The target is a DUF1652 domain-containing protein.

Target sequence: MFPLLQLCQIVESGFYPLSCTCTVNPDGSLRVTIIDPESGRVKLLITGVSTATLTSVRETANFIGELRTELKAGRRAFAG

Starting antibody Fv, numbered sequentially along each chain: VH: QVQLQESGPGLVKPSETLSLTCTVSGFPINDYLWHWVRQAPGKGLEWLGVIFGDIYINYNTPFTSRLTISVDTSKNQFSLKLSSVTAADTAVYYCARGRGDTLVHWGQGTLVTVSS VL: EIVLTQSPDFQSVTPKEKVTITCRASQSVGKHLHWYQQKPDQSPKLLIKHISQSMSGIPSRFSGSGSGTDFTLTINSLEAEDAATYYCQQFNGMSITFGQGTKLEIK

In silico complex, binder last:
Amino acid sequence: MFPLLQLCQIVESGFYPLSCTCTVNPDGSLRVTIIDPESGRVKLLITGVSTATLTSVRETANFIGELRTELKAGRRAFAG
Amino acid sequence: QVQLQESGPGLVKPSETLSLTCTVSGFPINDYLWHWVRQAPGKGLEWLGVIFGDIYINYNTPFTSRLTISVDTSKNQFSLKLSSVTAADTAVYYCARGRGDTLVHWGQGTLVTVSS
Amino acid sequence: EIVLTQSPDFQSVTPKEKVTITCRASQSVGKHLHWYQQKPDQSPKLLIKHISQSMSGIPSRFSGSGSGTDFTLTINSLEAEDAATYYCQQFNGMSITFGQGTKLEIK
């Protein structure tokens, strides 16, 4: 539903005060890297994220919420 | 001052394996993205690949069959192996620390010449 | 594969003049476009990230602009130390590509 670059911008905005880089892979899936803005340490890396369910603001907010939960749990990387 | 240092043989024979190590100080190896980039003499920059711990590795498409990047956590190093080299693989090889989608710290580079 | 095409390949420039280097992407890269400086016999150095964000310690005469597929690095008052090759770079989640480089020399 969203243009994929716009979807990435929305995801990138969801992790303040951490920095987030969200890019679109050639196959249309997302790569999300969340870093500590002072040190640059990687706090969470997820790749291969399907956009099939990210078709609305609500679904995208739910996805961001899931990732914030994984950050609080201390998980650093996984494939989506 | 130097936080990343490439090391390895400067001369490699055709058909053999080019092997380089980047020694990192001040940055725990498993906390950052690490890149290899090369530059043939007089030419531009060519990205080879990236590694994050034992979790994520990605190679530039032309190199997928020949390139291996690995991490040694105990030595705080990451390494490159490029098999079946030819003269076209002669280049300065750089290691670099990633920050998001950028390469913020670079080693000094090491020239590897592929020659009989 | 995203191809980045820089223009010009080479430019001989006079000190204190304004220099403009362009980078065109084969498809939109959003804000994931960065600029590097490589002086002779040195490693590349990140100058500007995300189109227009200057790195710490970079002189204010360097600026970046652009959007979508068309990006520009500007040096407002060239100094002799700016003689170098400049590269744009993108990261599309899978691979990094660099532009072919723009070499600046001082007249």

All structures and outcomes here are computed predictions rather than measurements, and real binding may differ.

The first mutant combines heavy-chain Y56D with light-chain H32N and G93D. At the start, Y56 rests against target R31 and L45, H32 hydrogen-bonds to target E12 and the C22 backbone, and the G93 backbone bonds to target T23. Is this a gain or a loss for binding? Seemingly a large loss, going by the prediction. The model cannot place the mutant with confidence, so there are no new contacts to interpret.

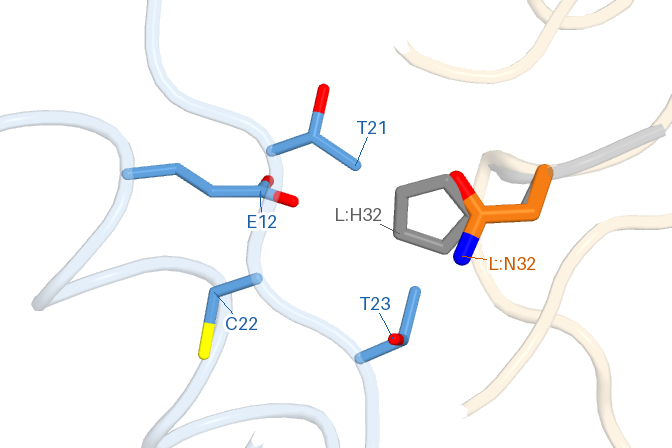
Light-chain H32N is overlaid on the starting pose, with the old side chain gray, the new one orange, and target E12, T21, C22 and T23 blue. In every panel, a dashed line is a polar contact in that particular model; a bond that most other predictions lack is treated as absent in the text.

Next come heavy-chain R99Y and light-chain G30R, M94H and S95T. R99 hydrogen-bonds to the target's P37 backbone, G30 grazes target L5, M94 lies against target N25 and P26, and S95 has no lasting contact. How would you describe the impact on binding? Positive, the model suggests, and this becomes the baseline that later mutants build on. Y99 keeps the P37 bond and spreads over target I35, P37, S39 and G40. R30 forms a salt bridge with target E12 and takes over the C22 bond from light-chain H32, while H94 stays on P26. The added loop coverage and charge pairing probably help, though neither is tested alone.

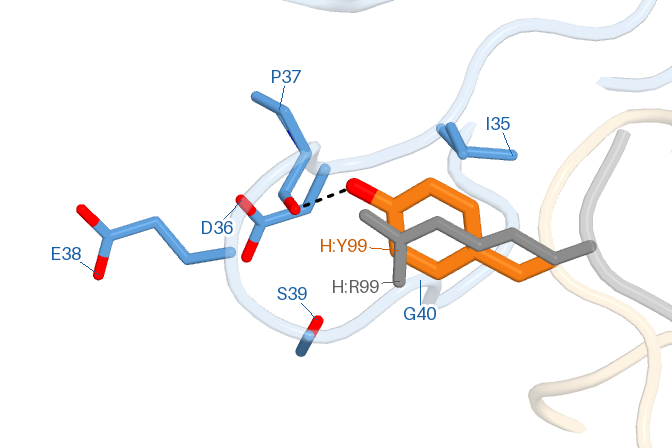
Heavy-chain R99Y is shown beside target residues I35 to G40.

Heavy-chain D31Q and Y32P arrive with light-chain K31A. D31 forms salt bridges with target R41 and R76, Y32 leans on target G40 and R41, and K31 brushes target E12. Is this mutant a stronger binder? No, it is predicted to be far weaker. No reliable pose emerges. Removing the acid may cost the salt bridges, and proline may distort CDR-H1.

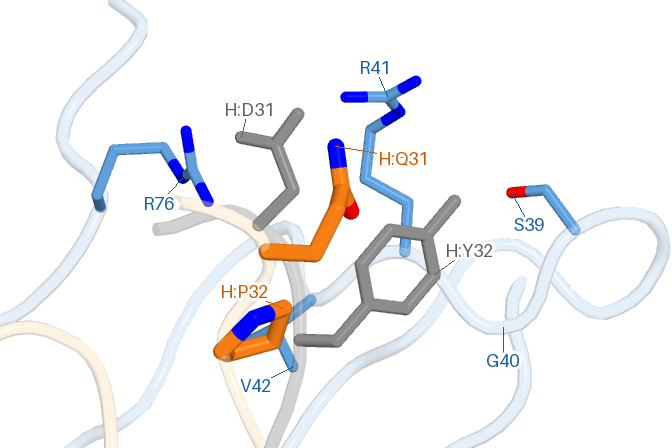
Heavy-chain D31Q and Y32P are overlaid on the baseline pose near target G40, R41, V42 and R76.

Heavy-chain F52Y adds a hydroxyl to a CDR-H2 ring that sits on target V42 and L45. How is the favourability of binding affected? It goes up in the model, and Y52 joins the baseline. The ring keeps both hydrophobic partners and gains a hydrogen bond to target R76, a plausible source of the benefit. Heavy-chain Y99 also shifts, leaving target I35 and moving its backbone bond from P37 to S39.

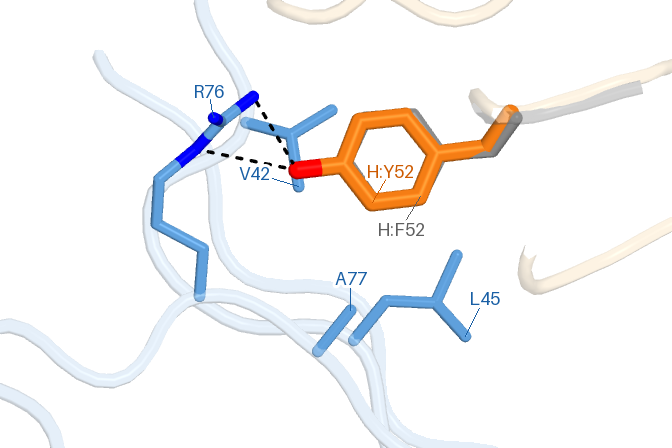
Heavy-chain F52Y appears with target V42, L45, R76 and A77.

Now take heavy-chain I57T and D101N with light-chain F91D. I57 has no stable contact, D101 touches target T21, and F91 covers target T21, T23 and R31. Does the antibody attach better than before? Yes, it is predicted to, and all three substitutions are carried forward. T57 stays clear of the target, while N101 and D91 only skim it. However, light-chain H94 gains hydrogen bonds to target R31, and heavy-chain Y99 reaches target E38. Perhaps replacing the bulky ring lets R31 settle differently, but the three effects cannot be separated.

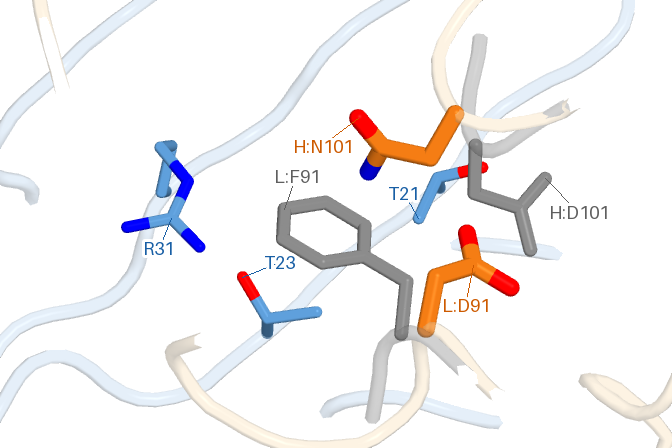
Light-chain F91D and heavy-chain D101N are drawn with target T21, T23 and R31.

Heavy-chain Y52F takes the hydroxyl off again, from a ring that still sits on target V42 and L45. Would you call that a gain or a loss? Seemingly neither: the prediction is a wash, and Y52 stays. Phenylalanine makes the same contacts. The bond to target R76 is already absent in this baseline, which may be why the hydroxyl no longer matters.

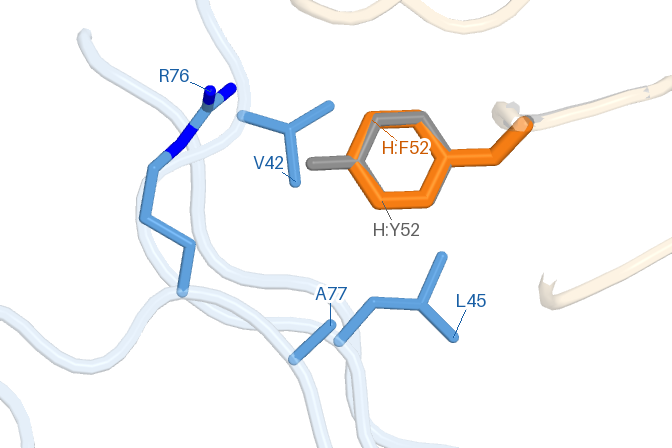
Heavy-chain Y52F is shown among target V42, L45, R76 and A77.

Another mutant joins heavy-chain Y52W and N101M to light-chain S28R and D91A. Y52 lies on target V42 and L45, while the other three only graze the target, at T21, L5 and T23. What is the likely impact? Strongly negative, according to the model. W52 extends to target R76 and A77, the others remain peripheral, and light-chain H94 loses a hydrogen bond to target R31. That loss may contribute, and a larger footprint evidently guarantees nothing.

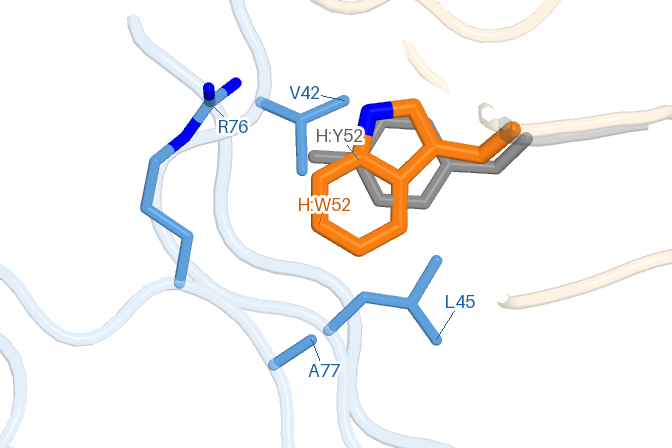
Heavy-chain Y52W is pictured with target V42, L45, R76 and A77.

Consider heavy-chain I55S with light-chain R30S, H32R and H94G. I55 touches target A77, R30 and H32 both engage target E12, and H94 contacts target P26 and R31. Does this make a stronger binder? No, a much weaker one is expected. R32 takes over the E12 salt bridge and the bond to target C22, but S30 hardly reaches the target, S55 lets go, and G94 keeps only a backbone bond to R31. Relocating the arginine apparently cannot offset the side chains trimmed away.

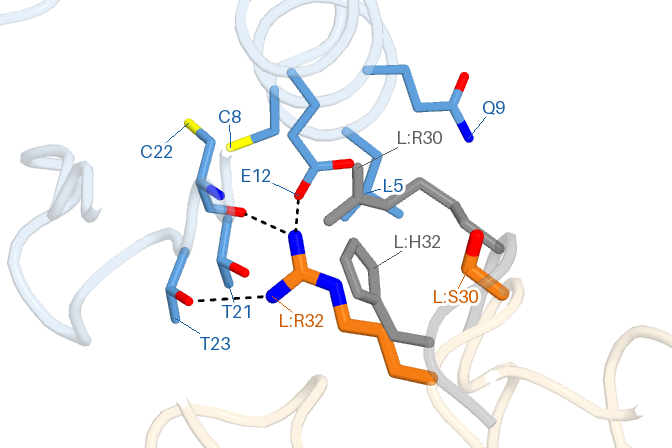
Light-chain H32R and R30S appear near target Q9, E12, C22 and T23.

Heavy-chain N58V comes with light-chain G93Q and H94I. N58 and G93 lightly touch target R31, whereas H94 hydrogen-bonds to it and rests on target P26. What happens to the favourability of binding? It goes down in the prediction. Q93 and I94 both bond to R31 through their backbones, but the histidine's side-chain bond and P26 contact vanish, as does the salt bridge from heavy-chain D31 to target R76. These losses probably outweigh the new contacts.

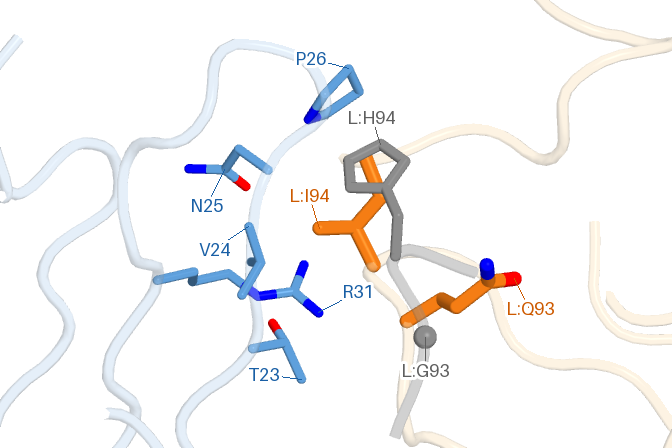
Light-chain H94I and G93Q are shown with target T23 to P26 and R31.

Heavy-chain Y99N is now combined with light-chain R30G, H32Y and H94N. Y99 covers the target's P37 to G40 loop, R30 and H32 hold target E12, and H94 meets target P26 and R31. Does the antibody attach better afterwards? No, it is modelled to attach far less well. N99 manages only a P37 backbone bond and contact with G40, and G30 loses touch altogether. Y32 and N94 still bond to E12 and R31 respectively, so the reduced loop coverage and missing salt bridge are the likelier causes.

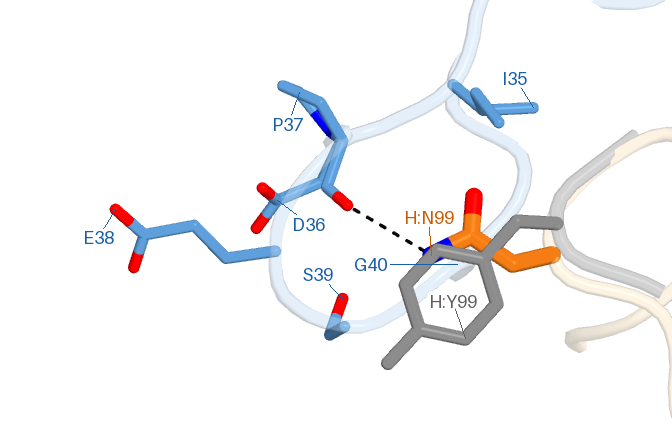
Heavy-chain Y99N is drawn alongside target I35 to G40.

A related mutant pairs heavy-chain Y99N with light-chain R30S, H32Y and H94F, replacing the same partners of the target's loop, E12 and R31. Gain or loss, in your view? Seemingly a large loss in predicted binding. N99 again covers little of the loop, S30 makes no lasting contact, and F94 lies on target N25 and P26 without bonding to R31. The new hydrophobic contact appears unable to make up for these losses.

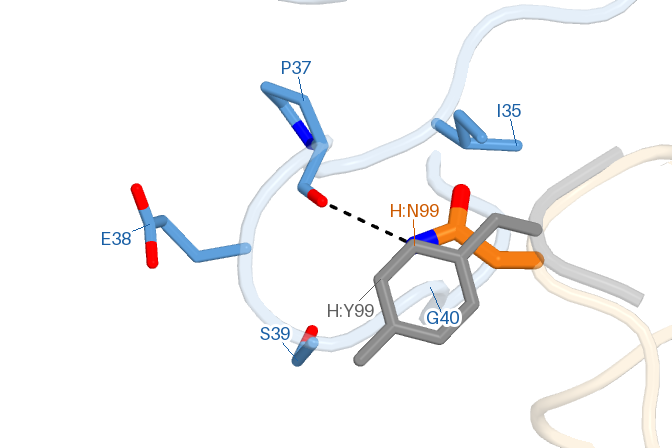
Heavy-chain Y99N is seen with target I35 and P37 to G40.

Heavy-chain Y52W and Y99L come next, with light-chain G93D. Y52 sits on target V42 and L45, Y99 hydrogen-bonds to the backbone of target E38 and S39, and G93 skims target T23 and R31. How would you rate the impact? Negative, the model suggests. W52 again reaches target R76 and A77 and D93 stays marginal, but L99 touches only target I35, and light-chain H94 loses a bond to R31. Leucine has neither a flat ring nor a hydroxyl, so it may suit this loop poorly.

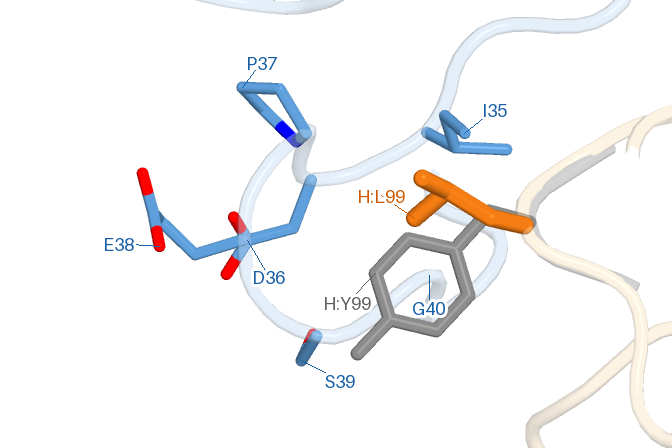
Heavy-chain Y99L is shown next to target I35 to G40.

Then there is heavy-chain Y99N with light-chain R30S, N92L and H94G. N92 brushes target L5 and T23, while Y99, R30 and H94 engage the target's loop, E12 and R31 respectively. Is this one a stronger binder? No, it is computed to be far weaker. L92 settles against L5 and S30 bonds to target Q9, but these seem poor compensation for the E12 salt bridge, the R31 bonds and much of the loop contact.

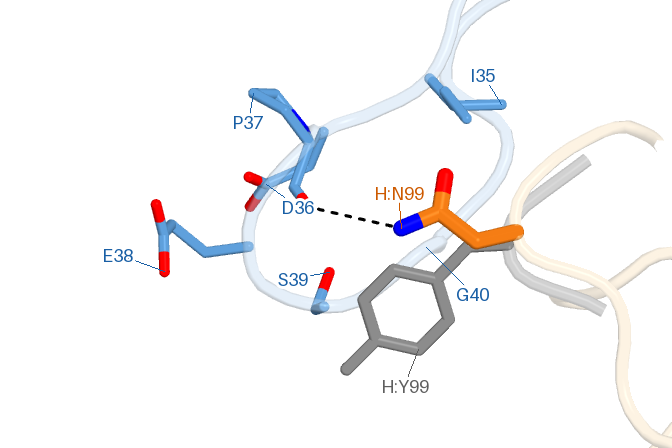
Heavy-chain Y99N appears with the target stretch from I35 to G40.

Heavy-chain Y32F removes the hydroxyl from a CDR-H1 ring lying against target G40 and R41. How does the favourability of binding respond? It is essentially unaffected in the model, and the baseline keeps Y32. Phenylalanine preserves both contacts, suggesting that the ring does the work here.

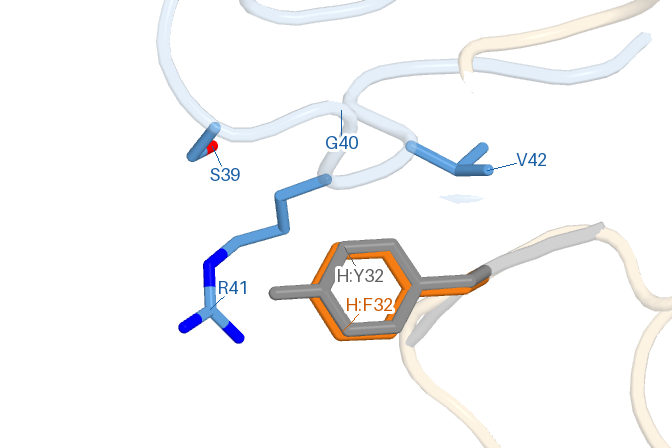
Heavy-chain Y32F is pictured with target S39 to V42.

Heavy-chain N101H alters a CDR-H3 residue that just grazes target T21. Does the antibody attach any better? No, predicted attachment is about as before, so N101 stays. Histidine brushes target T33 instead, and swapping one glancing contact for another probably matters little.

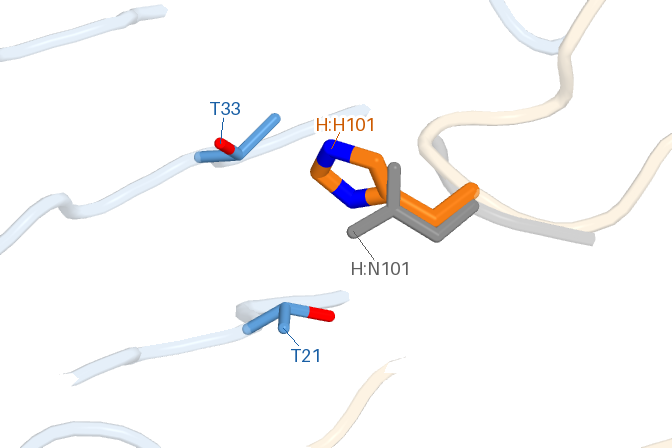
Heavy-chain N101H is drawn with target T21 and T33.

Heavy-chain R97I replaces a CDR-H3 arginine that hydrogen-bonds to the target's S39 backbone. Is that a gain or a loss? Seemingly neither, as predicted binding hardly moves, and R97 is retained. Isoleucine makes no stable contact, and heavy-chain Y99 loses its hold on target P37 and E38. Those contacts look dispensable, perhaps because Y99 still engages S39 and G40.

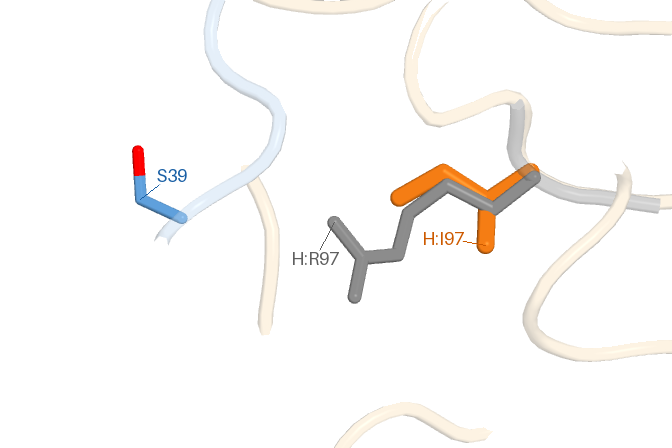
Heavy-chain R97I is shown with target S39.

The best design overall is therefore the fifth mutant, carrying heavy-chain F52Y, I57T, R99Y and D101N and light-chain G30R, F91D, M94H and S95T. It is predicted to bind far better than the starting antibody, with a confidently modelled interface.

Final sequence: VH: QVQLQESGPGLVKPSETLSLTCTVSGFPINDYLWHWVRQAPGKGLEWLGVIYGDIYTNYNTPFTSRLTISVDTSKNQFSLKLSSVTAADTAVYYCARGYGNTLVHWGQGTLVTVSS VL: EIVLTQSPDFQSVTPKEKVTITCRASQSVRKHLHWYQQKPDQSPKLLIKHISQSMSGIPSRFSGSGSGTDFTLTINSLEAEDAATYYCQQDNGHTITFGQGTKLEIK

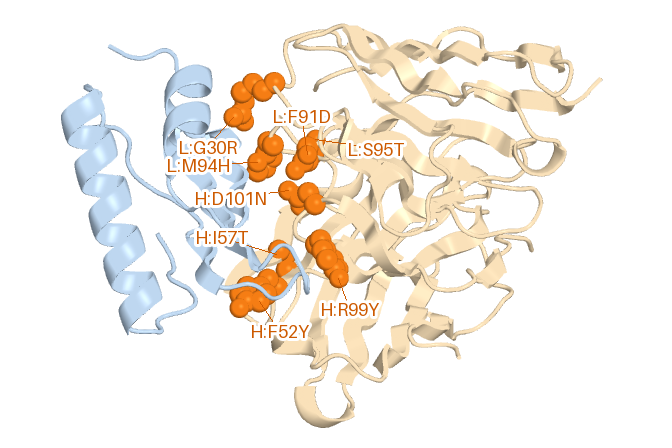
The whole final complex shows the target in pale blue and the antibody in pale orange, with side chains that differ from the start as orange spheres.

Against this target, the predictions favour a tyrosine at heavy-chain 99 to lie along the target's P37 to G40 loop and bond to its backbone. They also favour an arginine at light-chain 30, next to light-chain H32, to pair with target E12, and a histidine at light-chain 94 to meet target P26 and R31. On the heavy chain, acidic D31 complements target R41 and R76, and aromatic Y56 covers target R31 and L45. All of these preferences are inferred from mutants with several substitutions.

Single substitutions suggest that either phenylalanine or tyrosine serves at heavy-chain 32 and 52 in the final design, and that heavy-chain 97 and 101 have some latitude. The predictions disfavour combinations that shrink heavy-chain Y99, remove the charge from light-chain R30 or heavy-chain D31, or give up hydrogen bonds to target R31. Extra hydrophobic contact, such as that from tryptophan at heavy-chain 52, does not rescue the mutants that carry it.